The target was a CENP-V/GFA domain-containing protein from Hyphomicrobiales, possibly a single domain of a longer chain. Its site combined exposed strand residues with neighbouring loops, offering nonpolar patches, acidic side chains and open backbone groups. The binder was a helical minibinder of 83 residues.

Target sequence: MPGKVSGSCHCGIVCIEIATVPEELNDCQCEHCQKRGALWAYFPVDQVMITGTTSYYCWSDKGIEFHFCSSCGCTTHWAPVDPTYNRMAVNARVFGKAIFQKIPQRKGAGPS

Starting binder: SLNEEIERTIEEIYEYLKKMYKNGKLSHEDMRKAWNMYQMFRFLLNQGEPPADALKKALRLASPEERAFFKKAVKRVLAAIKR

Predicted starting complex, target first:
């Protein structure tokens, strides 16, 4: 489909599809995200499809699960702990350099 | 139509599961499985898949644990709704 982008973790177990190329990436400047090196692309939940097995780290009390491939450890996405929250993020690095380098980046204050 | 019925039923099931979670009757782990299944279904619908095809594909793409949970949840919720 036009505009759809696909990517995966390094070992290929976790696959991610997004409905459209995001207009902007968040290079989150908080200490946690700097250690991950992730570039967050934000979407409504129904504009992302993720398959494969991930583990996650729950940052702070109850906000966000930071997911990574259970096999190779690549950071793939974050998902809201609250299932009614209609926002998530994908690590745009999974789509490859040729794709994420074309998207403007901003330096954000936090992962939400 | 069958496709409209499938979409409506999946929406009802997911709403019921969210209520169970909010009421402490569904574990976080199981709610995440439901969320993943629903996310796949909605994405495929948004790509133009008919509901029946979207459901079939989501079940095929799901992990064994997600698939098993979803099939059990469908039976439990439909019995509770009295369909």
């Amino acid at each position: 489909m036009p505009g759809k982008v696909s990517g995966s973790c390094h070992c290929g177990i976790v696959c991610i599809e997004i409905a459209t190329v995001p207009e902007e990436l968040n290079d989150c400047q908080c200490e946690h995200c700097q250690k991950r090196g992730a570039l967050w692309a934000y979407f409504p939940v129904d504009q992302v499809m993720i398959t494969g097995t991930t583990s996650y780290y729950c940052w702070s009390d109850k906000g966000i699960e930071f997911h990574f491939c259970s096999s190779c450890g690549c950071t793939t996405h974050w998902a809201p702990v609250d299932p009614t929250y209609n926002r998530m993020a994908v690590n745009a690095r999974v789509f490859g350099k040729a794709i994420f380098q074309k998207i403007p980046q901003r330096k954000g204050a936090g992962p939400s | 139509s069958l496709n409209e019925e499938i979409e409506r039923t999946i929406e009802e099931i997911y709403e019921y599961l969210k209520k169970m979670y909010k009421n402490g009757k569904l574990s976080h782990e199981d709610m995440r499985k439901a969320w993943n299944m629903y996310q796949m279904f909605r994405f495929l619908l948004n790509q133009g898949e008919p509901p029946a095809d979207a459901l079939k594909k989501a079940l095929r793409l799901a992990s064994p644990e997600e698939r098993a949970f979803f099939k059990k949840a469908v039976k439990r919720v439909l019995a509770a709704i009295k369909r």

At the start, binder helix 2 made most of the contacts, running from target E65 and P80–P83, across V45–M49, to E17–A19. Helix 1 reached target P83, and helix 3 reached target M49 and T51. All structures and effects on binding were computed, and none was measured.

The first mutant, Y21W/W35F, scored above the starting design. In helix 1, W21 kept the tyrosine's contact with target P83 and added D82. In helix 2, the smaller F35 held on to target V45 and P83 but gave up A79, P80 and M88, while binder Q39 stopped leaning on V45. The new pair of rings may have fitted better around the proline, though neither swap could be credited alone. This became the current lead.

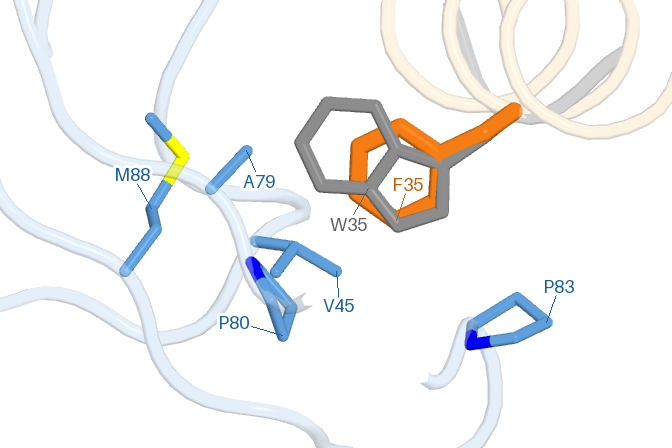
W35F beside target V45, A79, P80, P83 and M88, with the old side chain in gray, the new one in orange and target residues in blue. These views use one predicted model apiece and draw its polar contacts as dashes; a bond that most other predictions lack is treated as absent in the text.

Q39R scored far below the current lead. Binder Q39, in helix 2, had hydrogen-bonded to the backbone of target V45 and rested against V48. The arginine bonded to the V48 backbone instead, with its side chain against V45 and M88. Binder R32 also traded its bond to the target P80 backbone for one to Y56. The longer, charged residue probably fitted poorly where a neutral amide had sat.

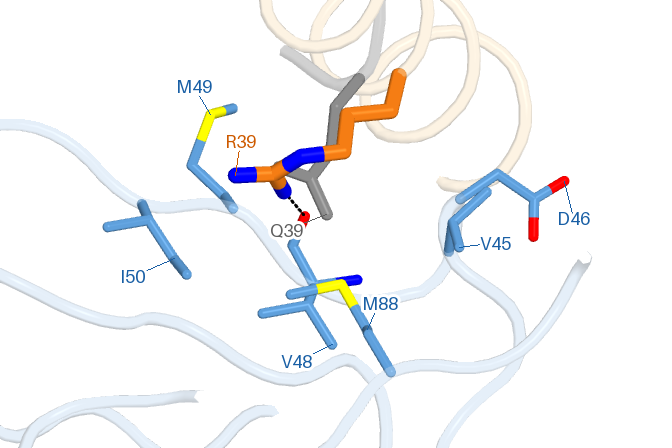
Q39R with target V45, V48, M49, I50 and M88.

With F70L, predicted binding was essentially unchanged. Neither side chain at this helix 4 position had lasting contact with the target, and the swap was not kept.

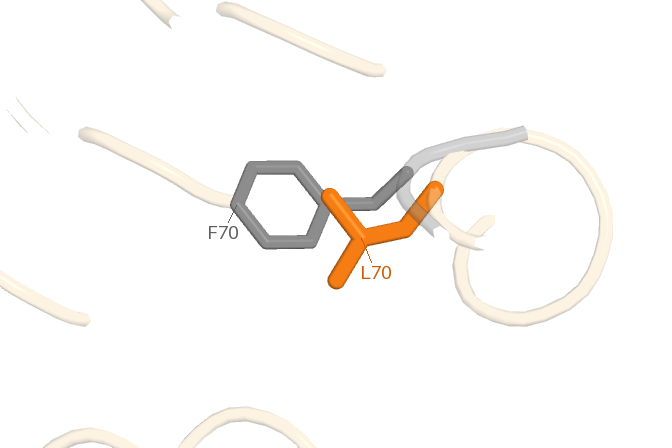
F70L, with no target residue near enough to draw.

L44A was predicted to impair binding. The leucine in helix 2 had lain against target M49, which alanine was too short to reach. Binder W21 picked up target V81, but this apparently did not make up for the lost hydrophobic cover on the methionine.

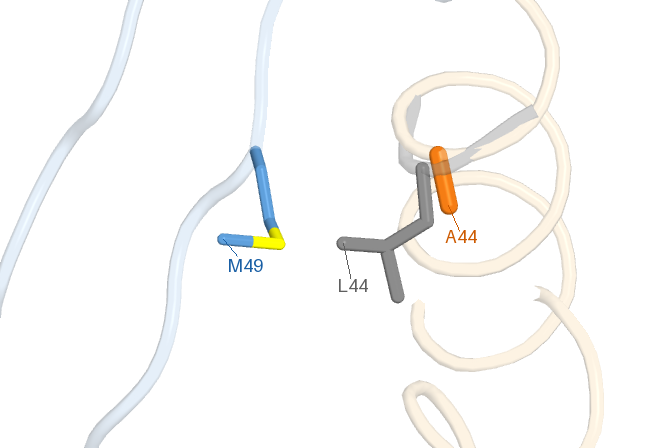
L44A next to target M49.

I81V scored about level with the current lead and was set aside. Removing a methyl group here in helix 4 altered no contact, as neither residue engaged the target.

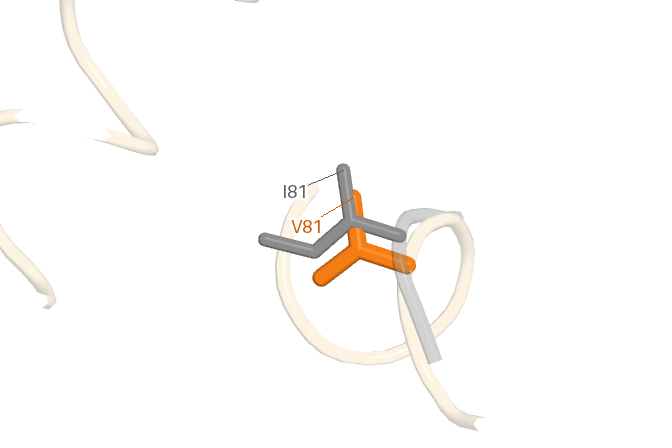
I81V, with no target residue in drawing range.

R32L gave a predicted loss. In helix 2, the arginine had formed a salt bridge with target E65 and a hydrogen bond to the P80 backbone. Leucine could make neither and only touched target Y56, while binder F35 slipped off P83. This part of the site seemed to call for a long, positively charged hydrogen-bond donor.

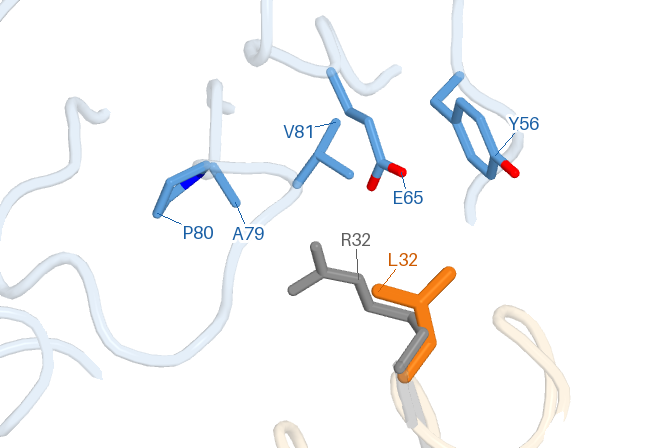
R32L among target Y56, E65, A79, P80 and V81.

For F35R/Q39R, predicted binding was reduced. R35 gave up the ring's contacts with target V45 and P83, instead pairing with E65 and taking over the P80 backbone bond from binder R32. R39 touched target V45 but lost the glutamine's backbone bond and its contact with V48. Nonpolar contact had been spent on partners that R32 already served, a plausible cost, although the two swaps acted together.

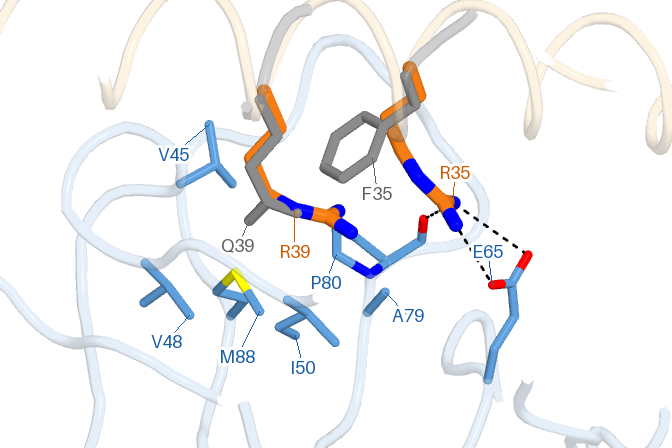
F35R/Q39R with target V45, V48, E65, P80 and M88.

Q39R/A52S brought a large predicted loss. Position 52, in helix 3, stayed clear of the target as either residue. R39 again moved its backbone bond from target V45 to V48, and binder R32 again left P80 for Y56. The likeness to Q39R alone pointed to the arginine as the main cause.

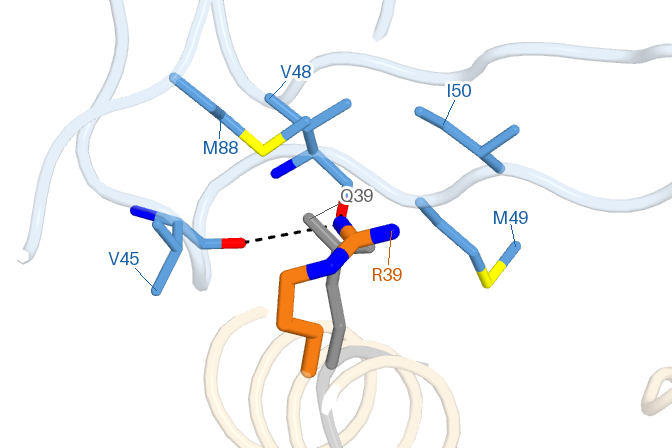
Q39R amid target V45, V48, M49, I50 and M88.

K18I was predicted to improve binding. In the current lead, this helix 1 lysine had touched target P83, and isoleucine kept that contact while adding T84. A branched, nonpolar side chain likely covered the proline ring and neighbouring threonine better than a flexible, charged one. The mutant became the current lead, now carrying K18I/Y21W/W35F.

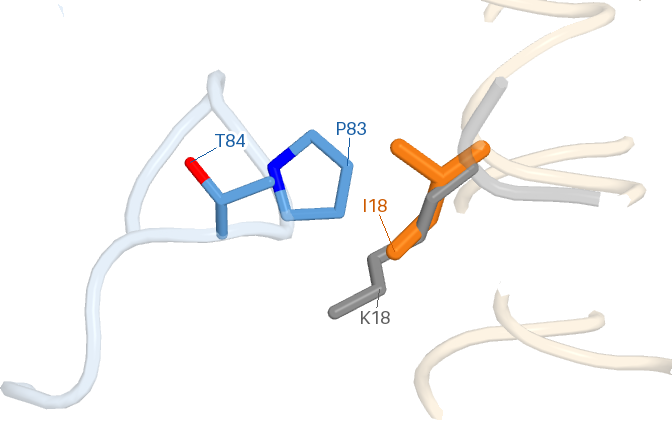
K18I beside target P83 and T84.

M20L left predicted binding about where it was. Although next to binder W21 in helix 1, neither residue had a stable target contact, and methionine was retained.

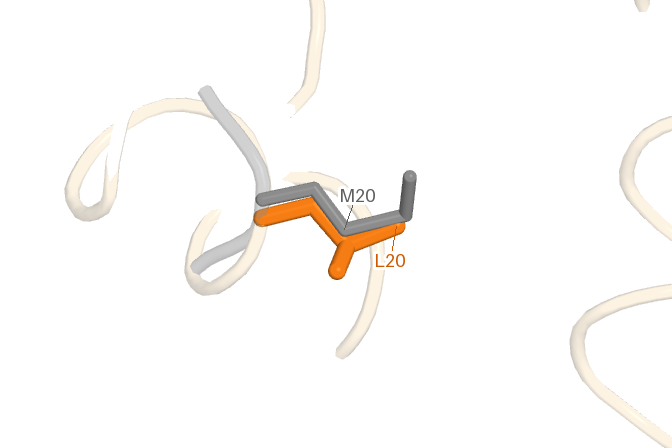
M20L, with no target residue close enough to show.

Q39R, made on the updated lead, scored below it. Here the glutamine had bonded to the backbones of both target V45 and V48. Arginine kept only the V48 bond and shifted its side-chain contact from V48 to V45 and M88. Binder R32 once more exchanged target P80 for Y56, and binder F43 gained D46 without rescuing the result.

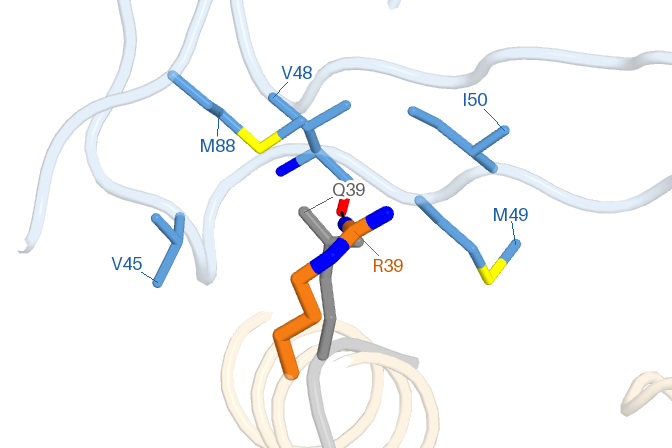
Q39R near target V45, V48, M49, I50 and M88.

Q39R/R76E was predicted to impair binding. The charge reversal in helix 4 involved no target contact. This time R39 bonded to the backbones of both target V45 and V48, so missing bonds there could not be the whole explanation. It still lacked the glutamine's close fit against V48, and binder R32 still lost its bond to target P80.

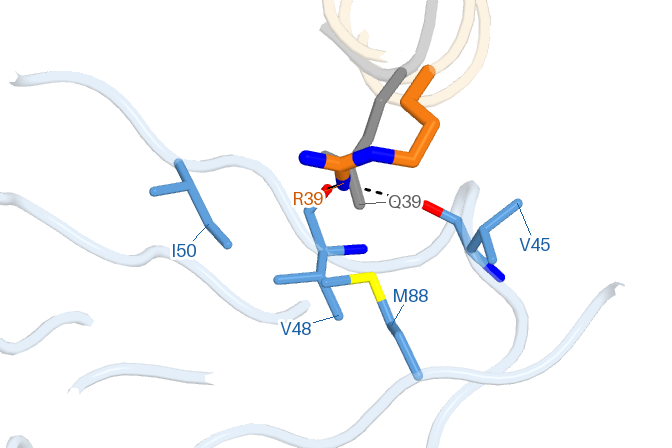
Q39R with target V45, V48, I50 and M88.

E65A, in the binder's helix 4, was neutral for predicted binding. Unlike the target's own E65, this glutamate lay outside the interface, as did the alanine. The swap was dropped.

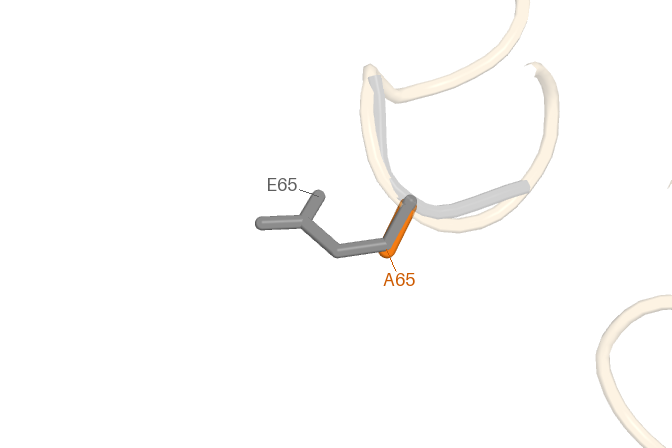
Binder E65A, with no target residue near enough to appear.

H28G/Q39R scored below the current lead. Glycine in helix 2 removed the histidine's hydrogen bond to target E65 and its contact with V81. R39 lost the bond to the target V45 backbone and lay against V45 and M88, though binder R32 kept its P80 bond. The cost of H28G was not isolated. Every R39 mutant had lost the snug contact with target V48, suggesting that fit mattered at this position.

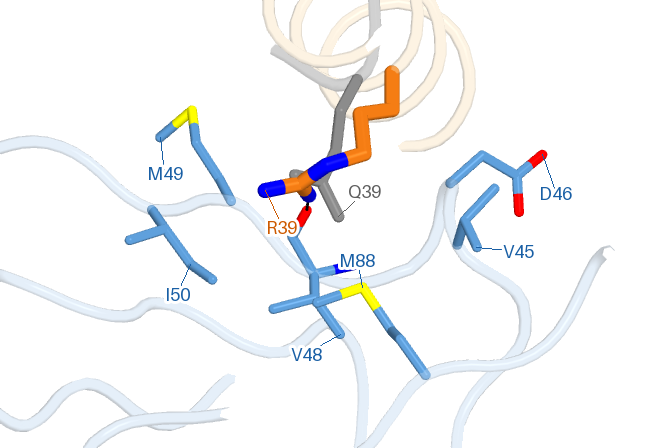
Q39R surrounded by target V45, D46, V48, M49, I50 and M88.

With I18F/R32N, predicted binding was sharply reduced, and the binder was modelled in a different pose. F18 lay against target M1, K4, E17 and A19, away from the isoleucine's partners P83 and T84. N32 touched target M49, without the arginine's links to E65 and P80. Losing that polar anchor may have let the binder shift, but the bulkier ring could also have contributed.

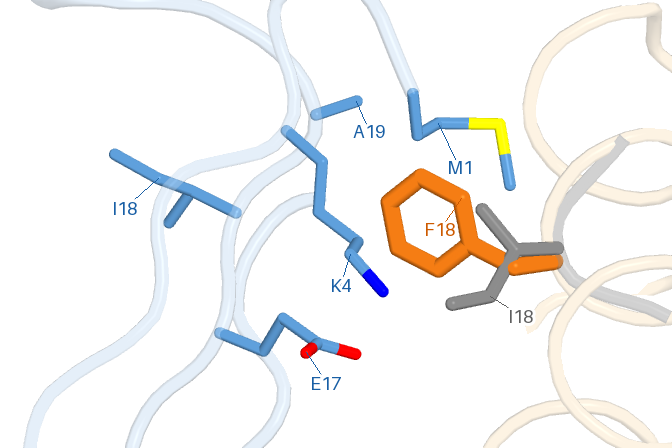
I18F with target M1, K4, E17, I18 and A19, the old binder laid onto the new pose.

M31W/N46L gave a predicted loss. In helix 2, W31 added target V81 and D82 to the methionine's contact with P83, but binder F35 lost P83, perhaps through crowding. Further along, L46 merely touched target D46, where asparagine had hydrogen-bonded to both side chain and backbone. A leucine would leave that carboxylate without its polar partner, though either swap might have been responsible.

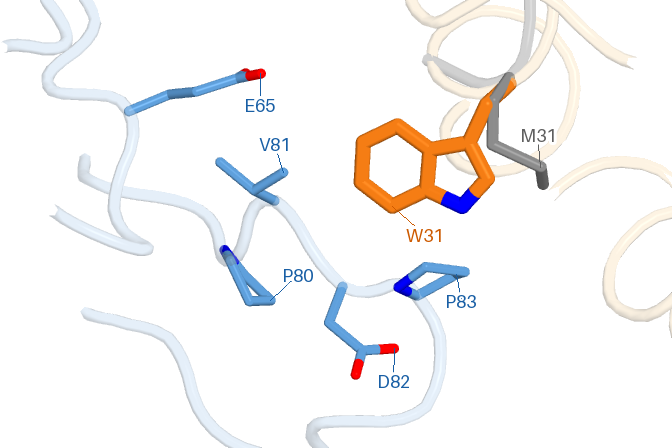
M31W beside target E65, P80, V81, D82 and P83.

R32H/F35M scored far below the current lead. No reliable pose emerged, so new contacts could not be assigned. Histidine was shorter and less often charged than the arginine that had linked target E65 and P80, and methionine lacked the ring that had rested on V45 and P83. Both anchors may have been weakened at once.

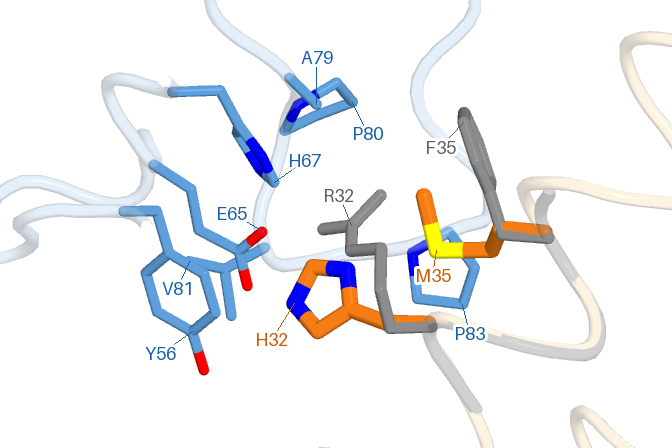
R32H/F35M laid onto the earlier design's pose, with target Y56, E65, H67, P80 and P83.

R32K/F43Y was predicted to impair binding severely, and its placement on the target was also uncertain. Lysine retained the charge but not the forked group with which arginine had bridged target E65 and P80. Binder F43, in helix 2, had nestled among target K4, E17, I18, A19, Q47, V48 and M49, where an added hydroxyl might have been hard to accommodate. Neither explanation could be checked without a dependable pose.

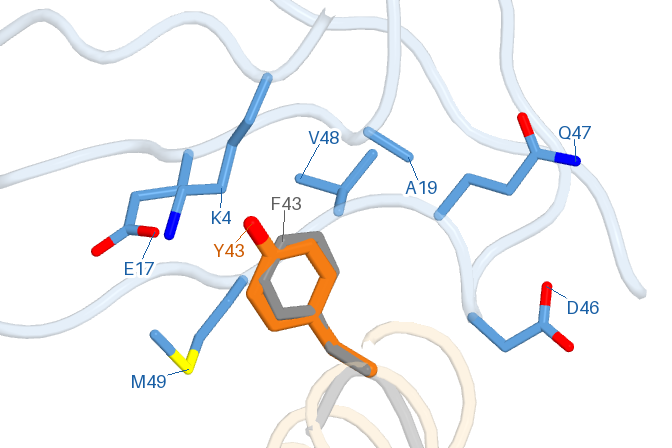
F43Y laid onto the earlier design's pose, with target K4, E17, A19, Q47, V48 and M49.

E15A made no appreciable difference to predicted binding. This helix 1 position held no persistent target contact before or after, and the current lead stood.

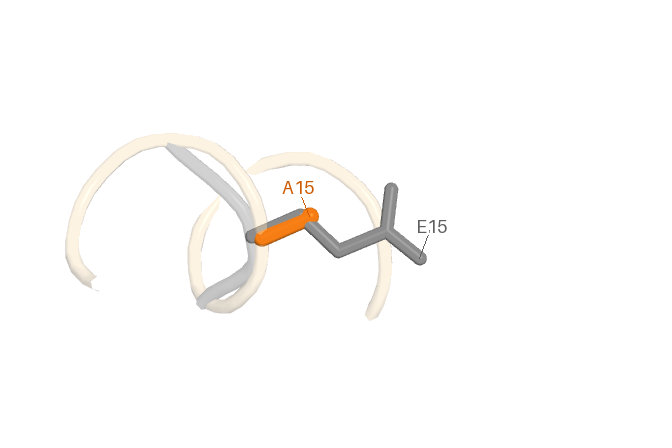
E15A, with no target residue close enough to draw.

The best design overall was K18I/Y21W/W35F. It scored far above the starting design, with a confidently predicted interface.

Final binder: SLNEEIERTIEEIYEYLIKMWKNGKLSHEDMRKAFNMYQMFRFLLNQGEPPADALKKALRLASPEERAFFKKAVKRVLAAIKR

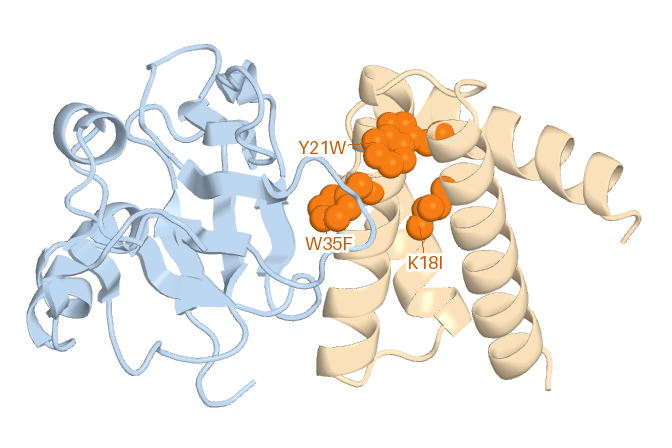
The whole final complex, with the target in pale blue, the binder in pale orange and side chains that differ from the start as orange spheres.

The predictions favored nonpolar cover around target P83, supplied by binder I18, W21, M31 and F35, with I18 extending to T84 and F35 to V45. They favored arginine at binder position 32 to link target E65 and the P80 backbone, with binder H28 also bonding to that glutamate. At position 39, they preferred a neutral glutamine fitted to target V45 and V48. Target M49 was covered by binder M40, F43, L44 and L61, and leucine outperformed alanine at 44. Binder F43 in its broad pocket and the amide of N46 at target D46 also carried the interface, although they and H28 had been changed only in pairs.

The changes to avoid, by these predictions, were arginine at 39, trimming L44 and replacing R32. Extra bulk at 18 or 31, a hydroxyl at 43, nonaromatic residues at 35, glycine at 28 and leucine at 46 were suspect on the weaker evidence of double mutants. Single swaps away from the interface offered no predicted gain.